# Side-chain substitutions in a minibinder directed at an ABM domain

The target is an ABM domain-containing protein from Acidobacteriota, possibly one domain of a larger chain, with the sequence: MFARHVAVKLRPGTLAEFTRVMDNEILPWLRKQKGFLDAITLAVPGGREIVSVSFWDQEESAQVYNSMGYPEVLEILKKILAGTPQVRTFDVVSSTLQKVDLPKTVSSTGRGHRHGDSTTAADRAHRV

The starting design is a 63-residue minibinder with the sequence: MYLEVIVKGVKEGKEPFPFHSEKTKDGSYYRFRITGKYTEKFLEELYEVLSERYEVIEMKLVN

Here is the predicted structure of the unmutated complex.
Amino acid sequence: MFARHVAVKLRPGTLAEFTRVMDNEILPWLRKQKGFLDAITLAVPGGREIVSVSFWDQEESAQVYNSMGYPEVLEILKKILAGTPQVRTFDVVSSTLQKVDLPKTVSSTGRGHRHGDSTTAADRAHRV
Amino acid sequence: MYLEVIVKGVKEGKEPFPFHSEKTKDGSYYRFRITGKYTEKFLEELYEVLSERYEVIEMKLVN
Repeated sequence: MFARHVAVKLRPGTLAEFTRVMDNEILPWLRKQKGFLDAITLAVPGGREIVSVSFWDQEESAQVYNSMGYPEVLEILKKILAGTPQVRTFDVVSSTLQKVDLPKTVSSTGRGHRHGDSTTAADRAHRV
Repeated sequence: MYLEVIVKGVKEGKEPFPFHSEKTKDGSYYRFRITGKYTEKFLEELYEVLSERYEVIEMKLVN
């Protein structure tokens, strides 16, 4: 399992708008990306600093997202962000998160697939 | 150096990746330009993701 860590500063007074765009547009679409497991977004209390971490079944899934999907996310957010996000990547070495469980030696097969339909609010930004 | 990918048509019920793609002059194809390291495993995964949405016509490295 693999993680993407994105650190960025928001423009003044934009936390509520950022949260709305994340919840209604970006995260519904991000959940549909192949190999996506889960994500968490954190804000410094009283500040403008955001850390978002996404978890992926493998490095290649995150790399394809970085190449194909992440530019769309940045375009959606460009009016809210106060600079260029800093992206770092990590192996997941320990986790208690249910969707980001490290497999035991016996139970490593048949994991990480998605079920059901979902509508992404970000699909308007993807239309030609 | 970058990877150039040419694809055709969006499959029914699928969402395209429009932001960094360009339509070709005839409007029938999309061109993607992808930078980074191009391991065999990355290229296989990229092909799978793109093939879910498009007909992949060409993938080549360009200097």

The site combines helical target residues, including W29, E60, Q63, V64, M68, P71, E72 and E75, with a loop bearing K34. The binder meets it with its first helix, its second strand and a loop spanning positions 17 to 20. Nothing here has been assayed: all structures and effects on binding are model predictions. Each round makes substitutions in the incumbent, the best binder so far, and is judged against it.

## 1. E45F

Binder E45, in the first helix, forms a salt bridge with target K34, hydrogen-bonds to Q58 and rests against E60 and V64. E45F may render the binder less potent, the model predicts, and the starting design stays.

The variant has no reliable pose. A phenyl ring can supply neither polar interaction, which probably explains the loss.

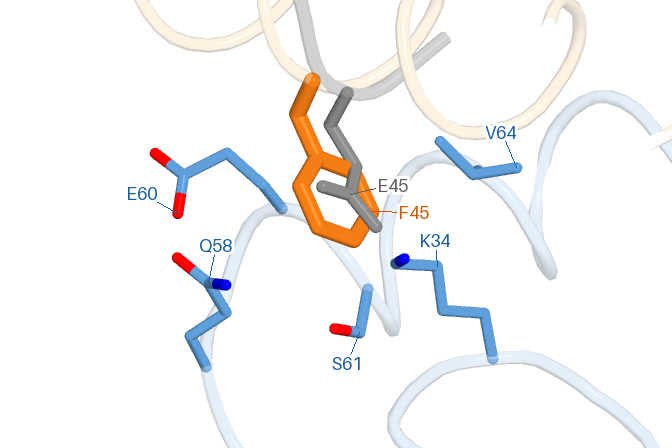
E45F beside target K34, Q58 and V64, with the old side chain gray, the new one orange and target residues blue. Only one of the repeated predictions is pictured each time, with dashes for its possible hydrogen bonds; some don't hold up in repeat predictions, and the text doesn't count them.

## 2. P18R

Binder loop residue P18 lies against target E72 and H126. My guess from the prediction is that P18R strengthens binding, and it is carried forward.

R18 makes a backbone hydrogen bond to target E72. Arginine has the amide hydrogen that proline lacks, and its charge may suit this acidic patch, although no salt bridge appears.

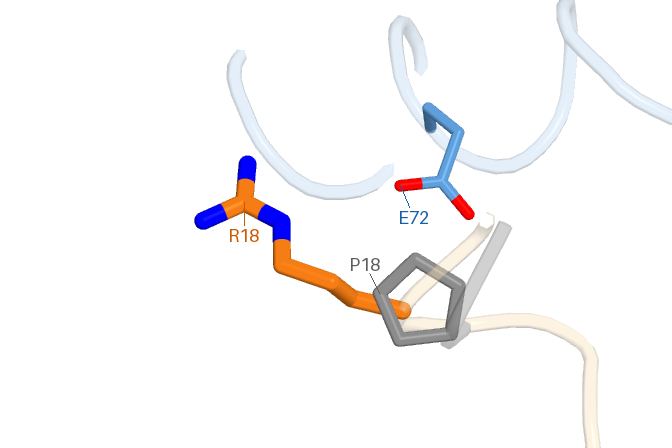
P18R near target E72, with the two binders superposed.

## 3. F42S, E52L and R53Q

In the binder's first helix, F42 covers target Q63 and V64, E52 has no lasting contact, and R53 grazes target Q33. Given these three substitutions, the model expects greatly diminished binding, so the incumbent stands.

No dependable pose emerges. Losing the ring at 42 is a plausible cause, but its effect is not isolated.

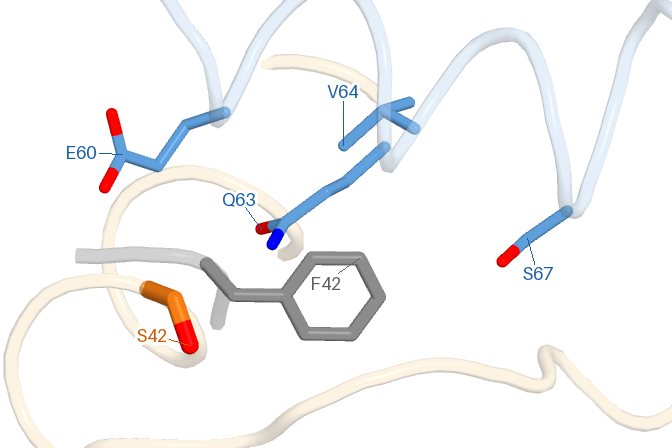
F42S superposed near target Q63, V64 and S67.

## 4. F17Y, G36A and F42Y

Binder F17 rests on target M68 and E72, and F42 on target Q63 and V64, while binder loop residue G36 makes no steady contact. Predicted binding strength for this variant seems higher, and it becomes the incumbent.

Y17 additionally reaches target W29, A36 brushes target S67, and binder H20 now meets target E72. Y42 keeps its packing and hydrogen-bonds to target S67. Adding a hydroxyl while preserving the ring may help, though the three substitutions share the credit.

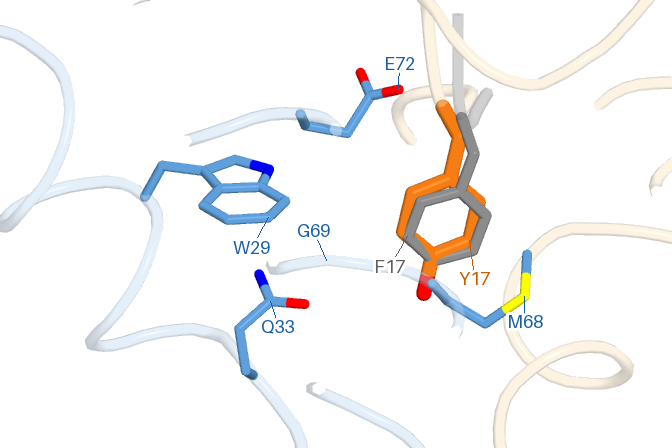
F17Y among target W29, M68 and E72.

## 5. E45D and E52V

Binder E45 still engages target K34, Q58, E60 and V64, whereas binder E52 has no regular partner. E45D with E52V may make the binder less potent by prediction, and neither is kept.

D45 retains only the salt bridge. New packing of binder V52, E48 and L50 on target V128, K34 and M68, respectively, does not compensate. Aspartate, one methylene shorter, probably preserves the charge without the necessary reach.

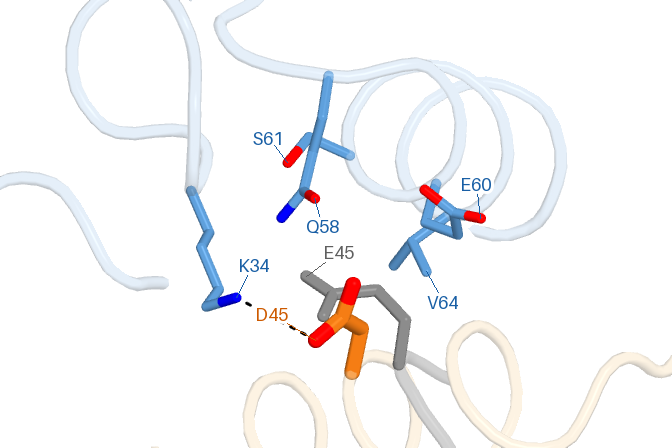
E45D beside target K34, Q58, E60 and V64.

## 6. E15Y, F19E and E48D

Binder E15 skims target W29 and K32. Binder F19 lies on target E72 and E75, with a backbone hydrogen bond to E72, and binder E48 pairs with target K34. I expect these substitutions to weaken binding, as modelled, leaving the incumbent in place.

Y15 finds no stable partner, D48 loses the salt bridge, and binder H20 leaves target E72. E19 keeps its contacts and adds target P71, but brings negative charge close to both glutamates. Repulsion and the lost bridge may each contribute.

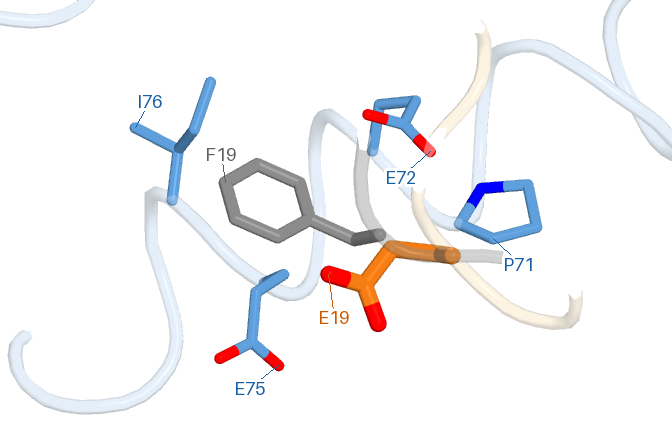
F19E next to target P71, E72 and E75.

## 7. K41Y

Binder K41, in the first helix, lies against target E60. Given K41Y, the model expects sharply diminished binding, and lysine stays.

The complex cannot be placed with confidence. A flexible, positive side chain presumably suits the neighbouring glutamate better than a bulky neutral ring.

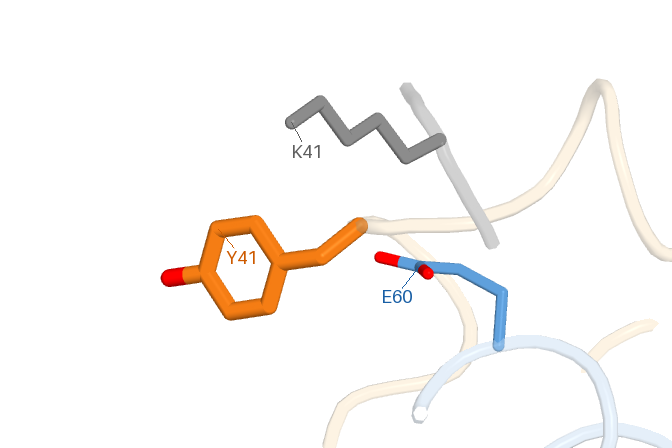
K41Y superposed near target E60.

## 8. R18K and F19R

Binder R18 and F19 both make backbone hydrogen bonds to target E72, and F19 also covers target E72 and E75. Computed binding strength for the pair seems about level with the incumbent, which is retained.

All these contacts survive. Backbone bonds need no particular side chain, and arginine's long stem may replace the ring's packing here.

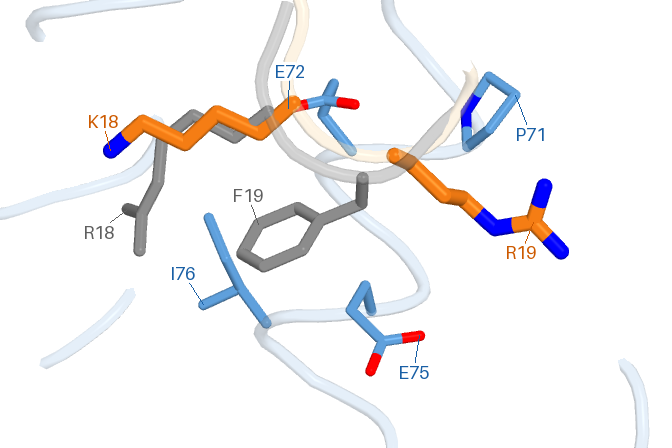
R18K and F19R beside target E72 and E75.

## 9. Y17I

Binder Y17 sits against target W29, M68 and E72. Y17I may render the binder far less potent, according to the prediction, and is discarded.

I17 still touches target M68 and E72 but misses W29. Hydrophobicity alone appears insufficient, and a broad aromatic face probably fits better than a branched chain.

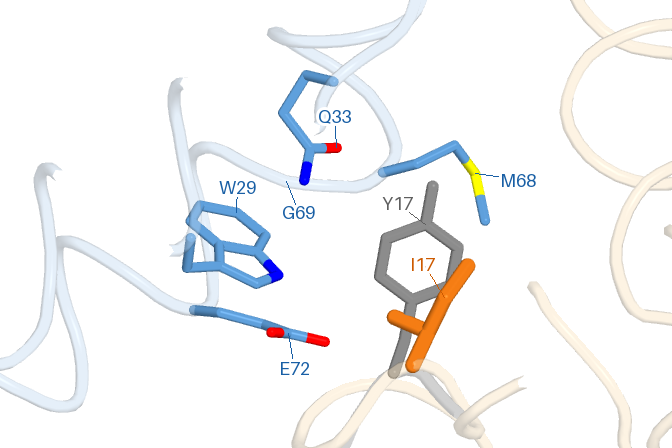
Y17I among target W29, M68 and E72.

## 10. R18Q, F32I and Y42R

Binder R18 bonds to target E72 through the backbone, and binder F32, on the second strand, contacts target M68. Binder Y42 engages target Q63, V64 and S67. My guess, following the model, is that the set greatly weakens binding, so the incumbent remains.

No credible pose results. Two interface rings disappear together, which may strip away packing, but no single substitution can be blamed.

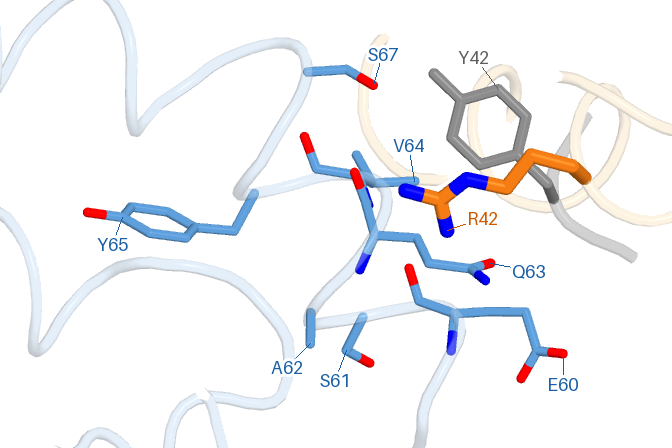
Y42R superposed near target Q63, V64 and S67.

## 11. Y17F, F19V and H20S

In the binder loop, Y17 touches target W29, M68 and E72, F19 engages target E72 and E75, and H20 rests on target E72. Given these substitutions, the model expects improved binding, and all three are adopted.

The pose shifts. F17 lies on target M68 and G69, V19 adds target P71 while keeping the backbone bond, and S20 touches the site only lightly. Binder E15 now hydrogen-bonds to target W29, and binder E45 gains packing on target K34. Smaller residues may let the loop settle differently, and tyrosine's contact with target W29 appears dispensable.

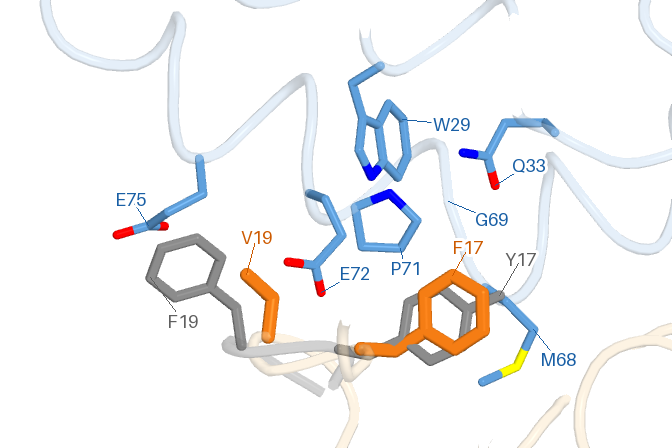
Y17F and F19V near target M68, P71 and E72, with the two binders superposed.

## 12. A36L

Binder A36 makes only glancing contact with target S67. Predicted binding strength for A36L seems lower than the incumbent's, so alanine stays.

L36 has no steady contact, although binder S20 gains a hydrogen bond to the target M68 backbone and binder E45 gains one to target S61. The contacts do not explain the decline.

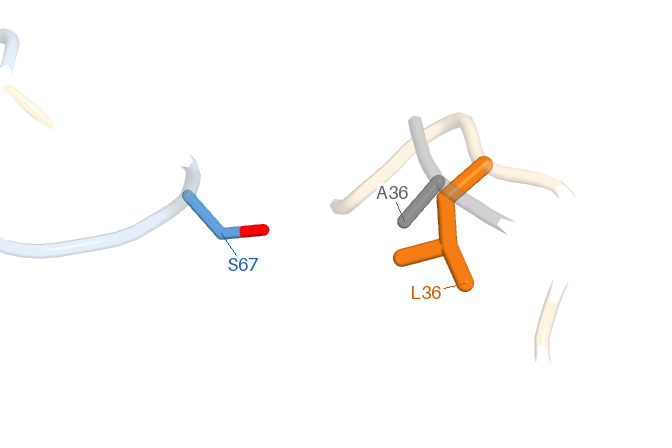
A36L near target S67.

## 13. E40F, K60R and L61K

Binder E40, in the first helix, and binder K60 and L61, on the third strand, have no lasting target contacts. Together the substitutions may lower predicted potency, and they are dropped.

The new residues also stay clear of the target, while binder S20 and E45 gain the same bonds as in round 12. An effect on the binder's own fold is conceivable, but the interface offers no explanation.

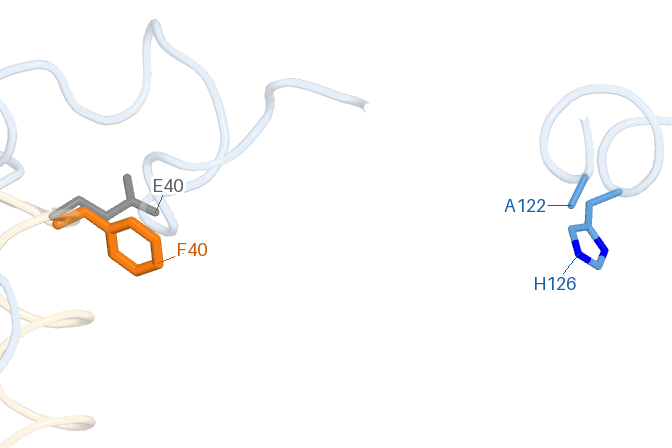
E40F with target A122 and H126.

## 14. S20I, K41R and L46D

Binder S20 brushes target S67, M68, P71 and E72. Binder K41 meets target E60, and binder L46 nestles against target V64 and M68. I expect from the model that these substitutions severely weaken binding, and the incumbent holds.

The pose becomes uncertain. Burying aspartate against two nonpolar residues is the likeliest cost, though it is not tested alone.

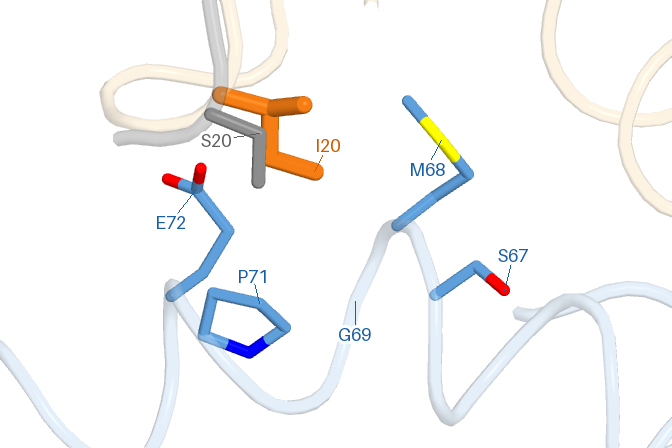
S20I superposed near target S67, M68, P71 and E72.

## 15. E15D, E48Y and V49L

Binder E15 hydrogen-bonds to target W29, binder E48 bridges to target K34, and binder V49 fits against target K34 and V64. Given all three substitutions, the model expects much diminished binding, so none is kept.

No trustworthy pose is found. Shortening a hydrogen-bond acceptor, removing a charge and crowding a contact could each be responsible.

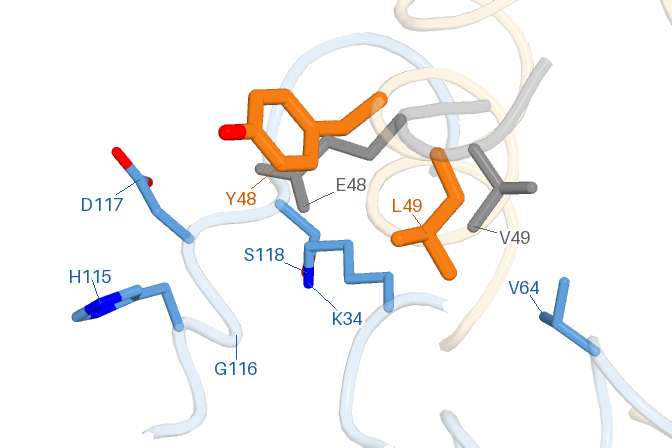
E48Y and V49L superposed near target K34 and V64.

## 16. V19R, E22Y and L43I

Binder V19 lies along target P71, E72 and E75, with its backbone bond to E72. Binder E22 and L43 have no steady contacts. Modelled binding strength seems far lower than for the incumbent, which stays.

The pose shifts, and R19 instead touches target M68 and bonds to the target S67 backbone. Binder E15, F17 and E45 lose contacts, while R18 and L50 gain some. Since arginine at 19 is tolerated in round 8, the altered loop context or the accompanying substitutions, neither touching the target, may be responsible.

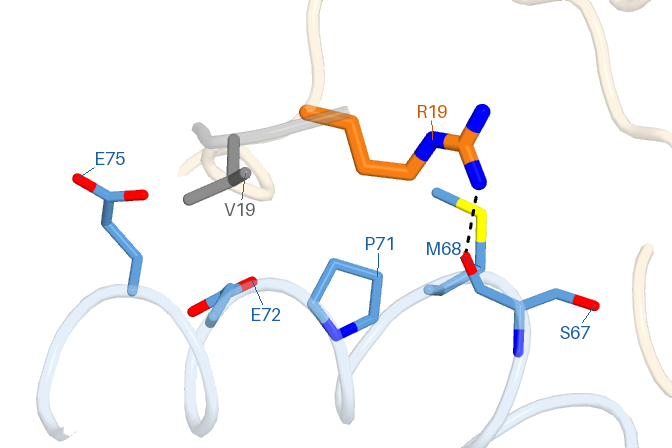
V19R near target S67, M68 and E72.

## 17. T35K and E58S

Binder T35, in a loop, and binder E58, on the third strand, have no persistent target contacts. The pair may render the binder more potent, the model predicts, and is carried forward.

Neither new residue engages the target, though binder E45 gains packing on target S61. Both substitutions make the binder less negative, which might suit the acidic site, but the contacts leave the gain largely unexplained.

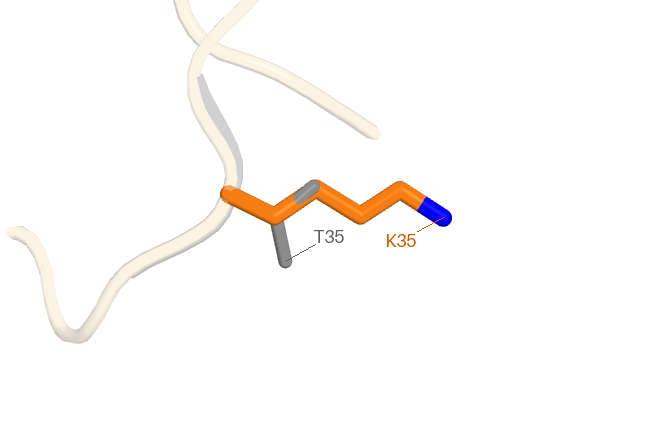
T35K with the two binders superposed and no target residue near enough to draw.

## 18. F17T and R18E

Binder F17 covers target M68 and G69, and binder R18 makes its backbone bond to target E72. My guess from the computation is that the pair greatly weakens binding, so the incumbent is unchanged.

The variant lacks a reliable pose. Loss of the ring echoes round 9, and glutamate may be repelled by target E72.

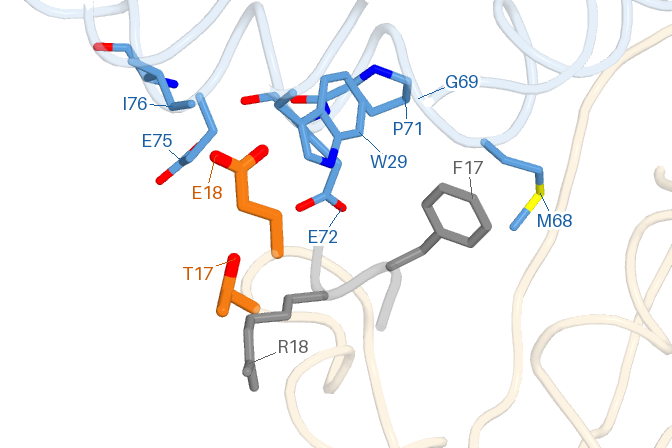
F17T and R18E superposed near target M68, G69 and E72.

## What the predictions favor

The best design, from round 17, has a confidently modelled interface and is predicted to bind far better than the start. It carries P18R, F19V, H20S, T35K, G36A, F42Y and E58S: MYLEVIVKGVKEGKEPFRVSSEKTKDGSYYRFRIKAKYTEKYLEELYEVLSERYEVISMKLVN

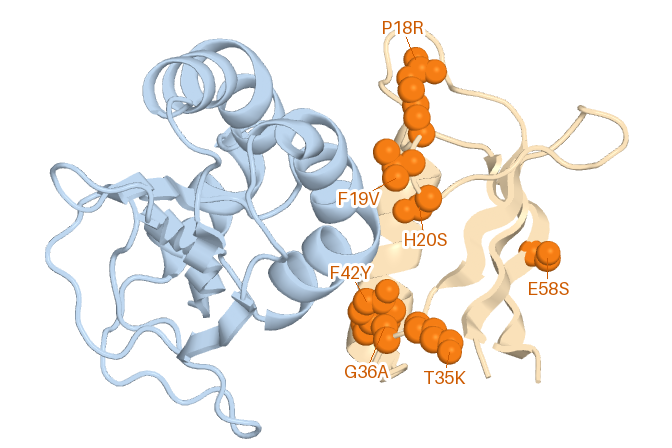
The final complex, with the target pale blue, the binder pale orange and side chains that differ from the start as orange spheres.

The predictions favor nonpolar cover for target V64 and M68, supplied by binder F17, F32, I34, Y42, L46 and V49. Position 17 appears to need an aromatic ring, and tyrosine at 42 offers both packing and a hydrogen bond to target S67.

Around this core, they favor full-length glutamates at binder positions 45 and 48 facing target K34, and lysine at 41 beside target E60. The binder loop does well with backbone bonds from 18 and 19 to target E72, a basic residue at 18, and compact residues at 19 and 20. Binder E15 and R53 add hydrogen bonds to target W29 and Q33.

The modelled results argue against acids facing target E72, E75 or the nonpolar patch, removal of the rings at binder positions 17, 32 and 42, aromatics at 41 or 45, and leucine at 36. Much of this evidence comes from combined substitutions, so the single substitutions at 17, 18, 36, 41 and 45 give the firmest guidance.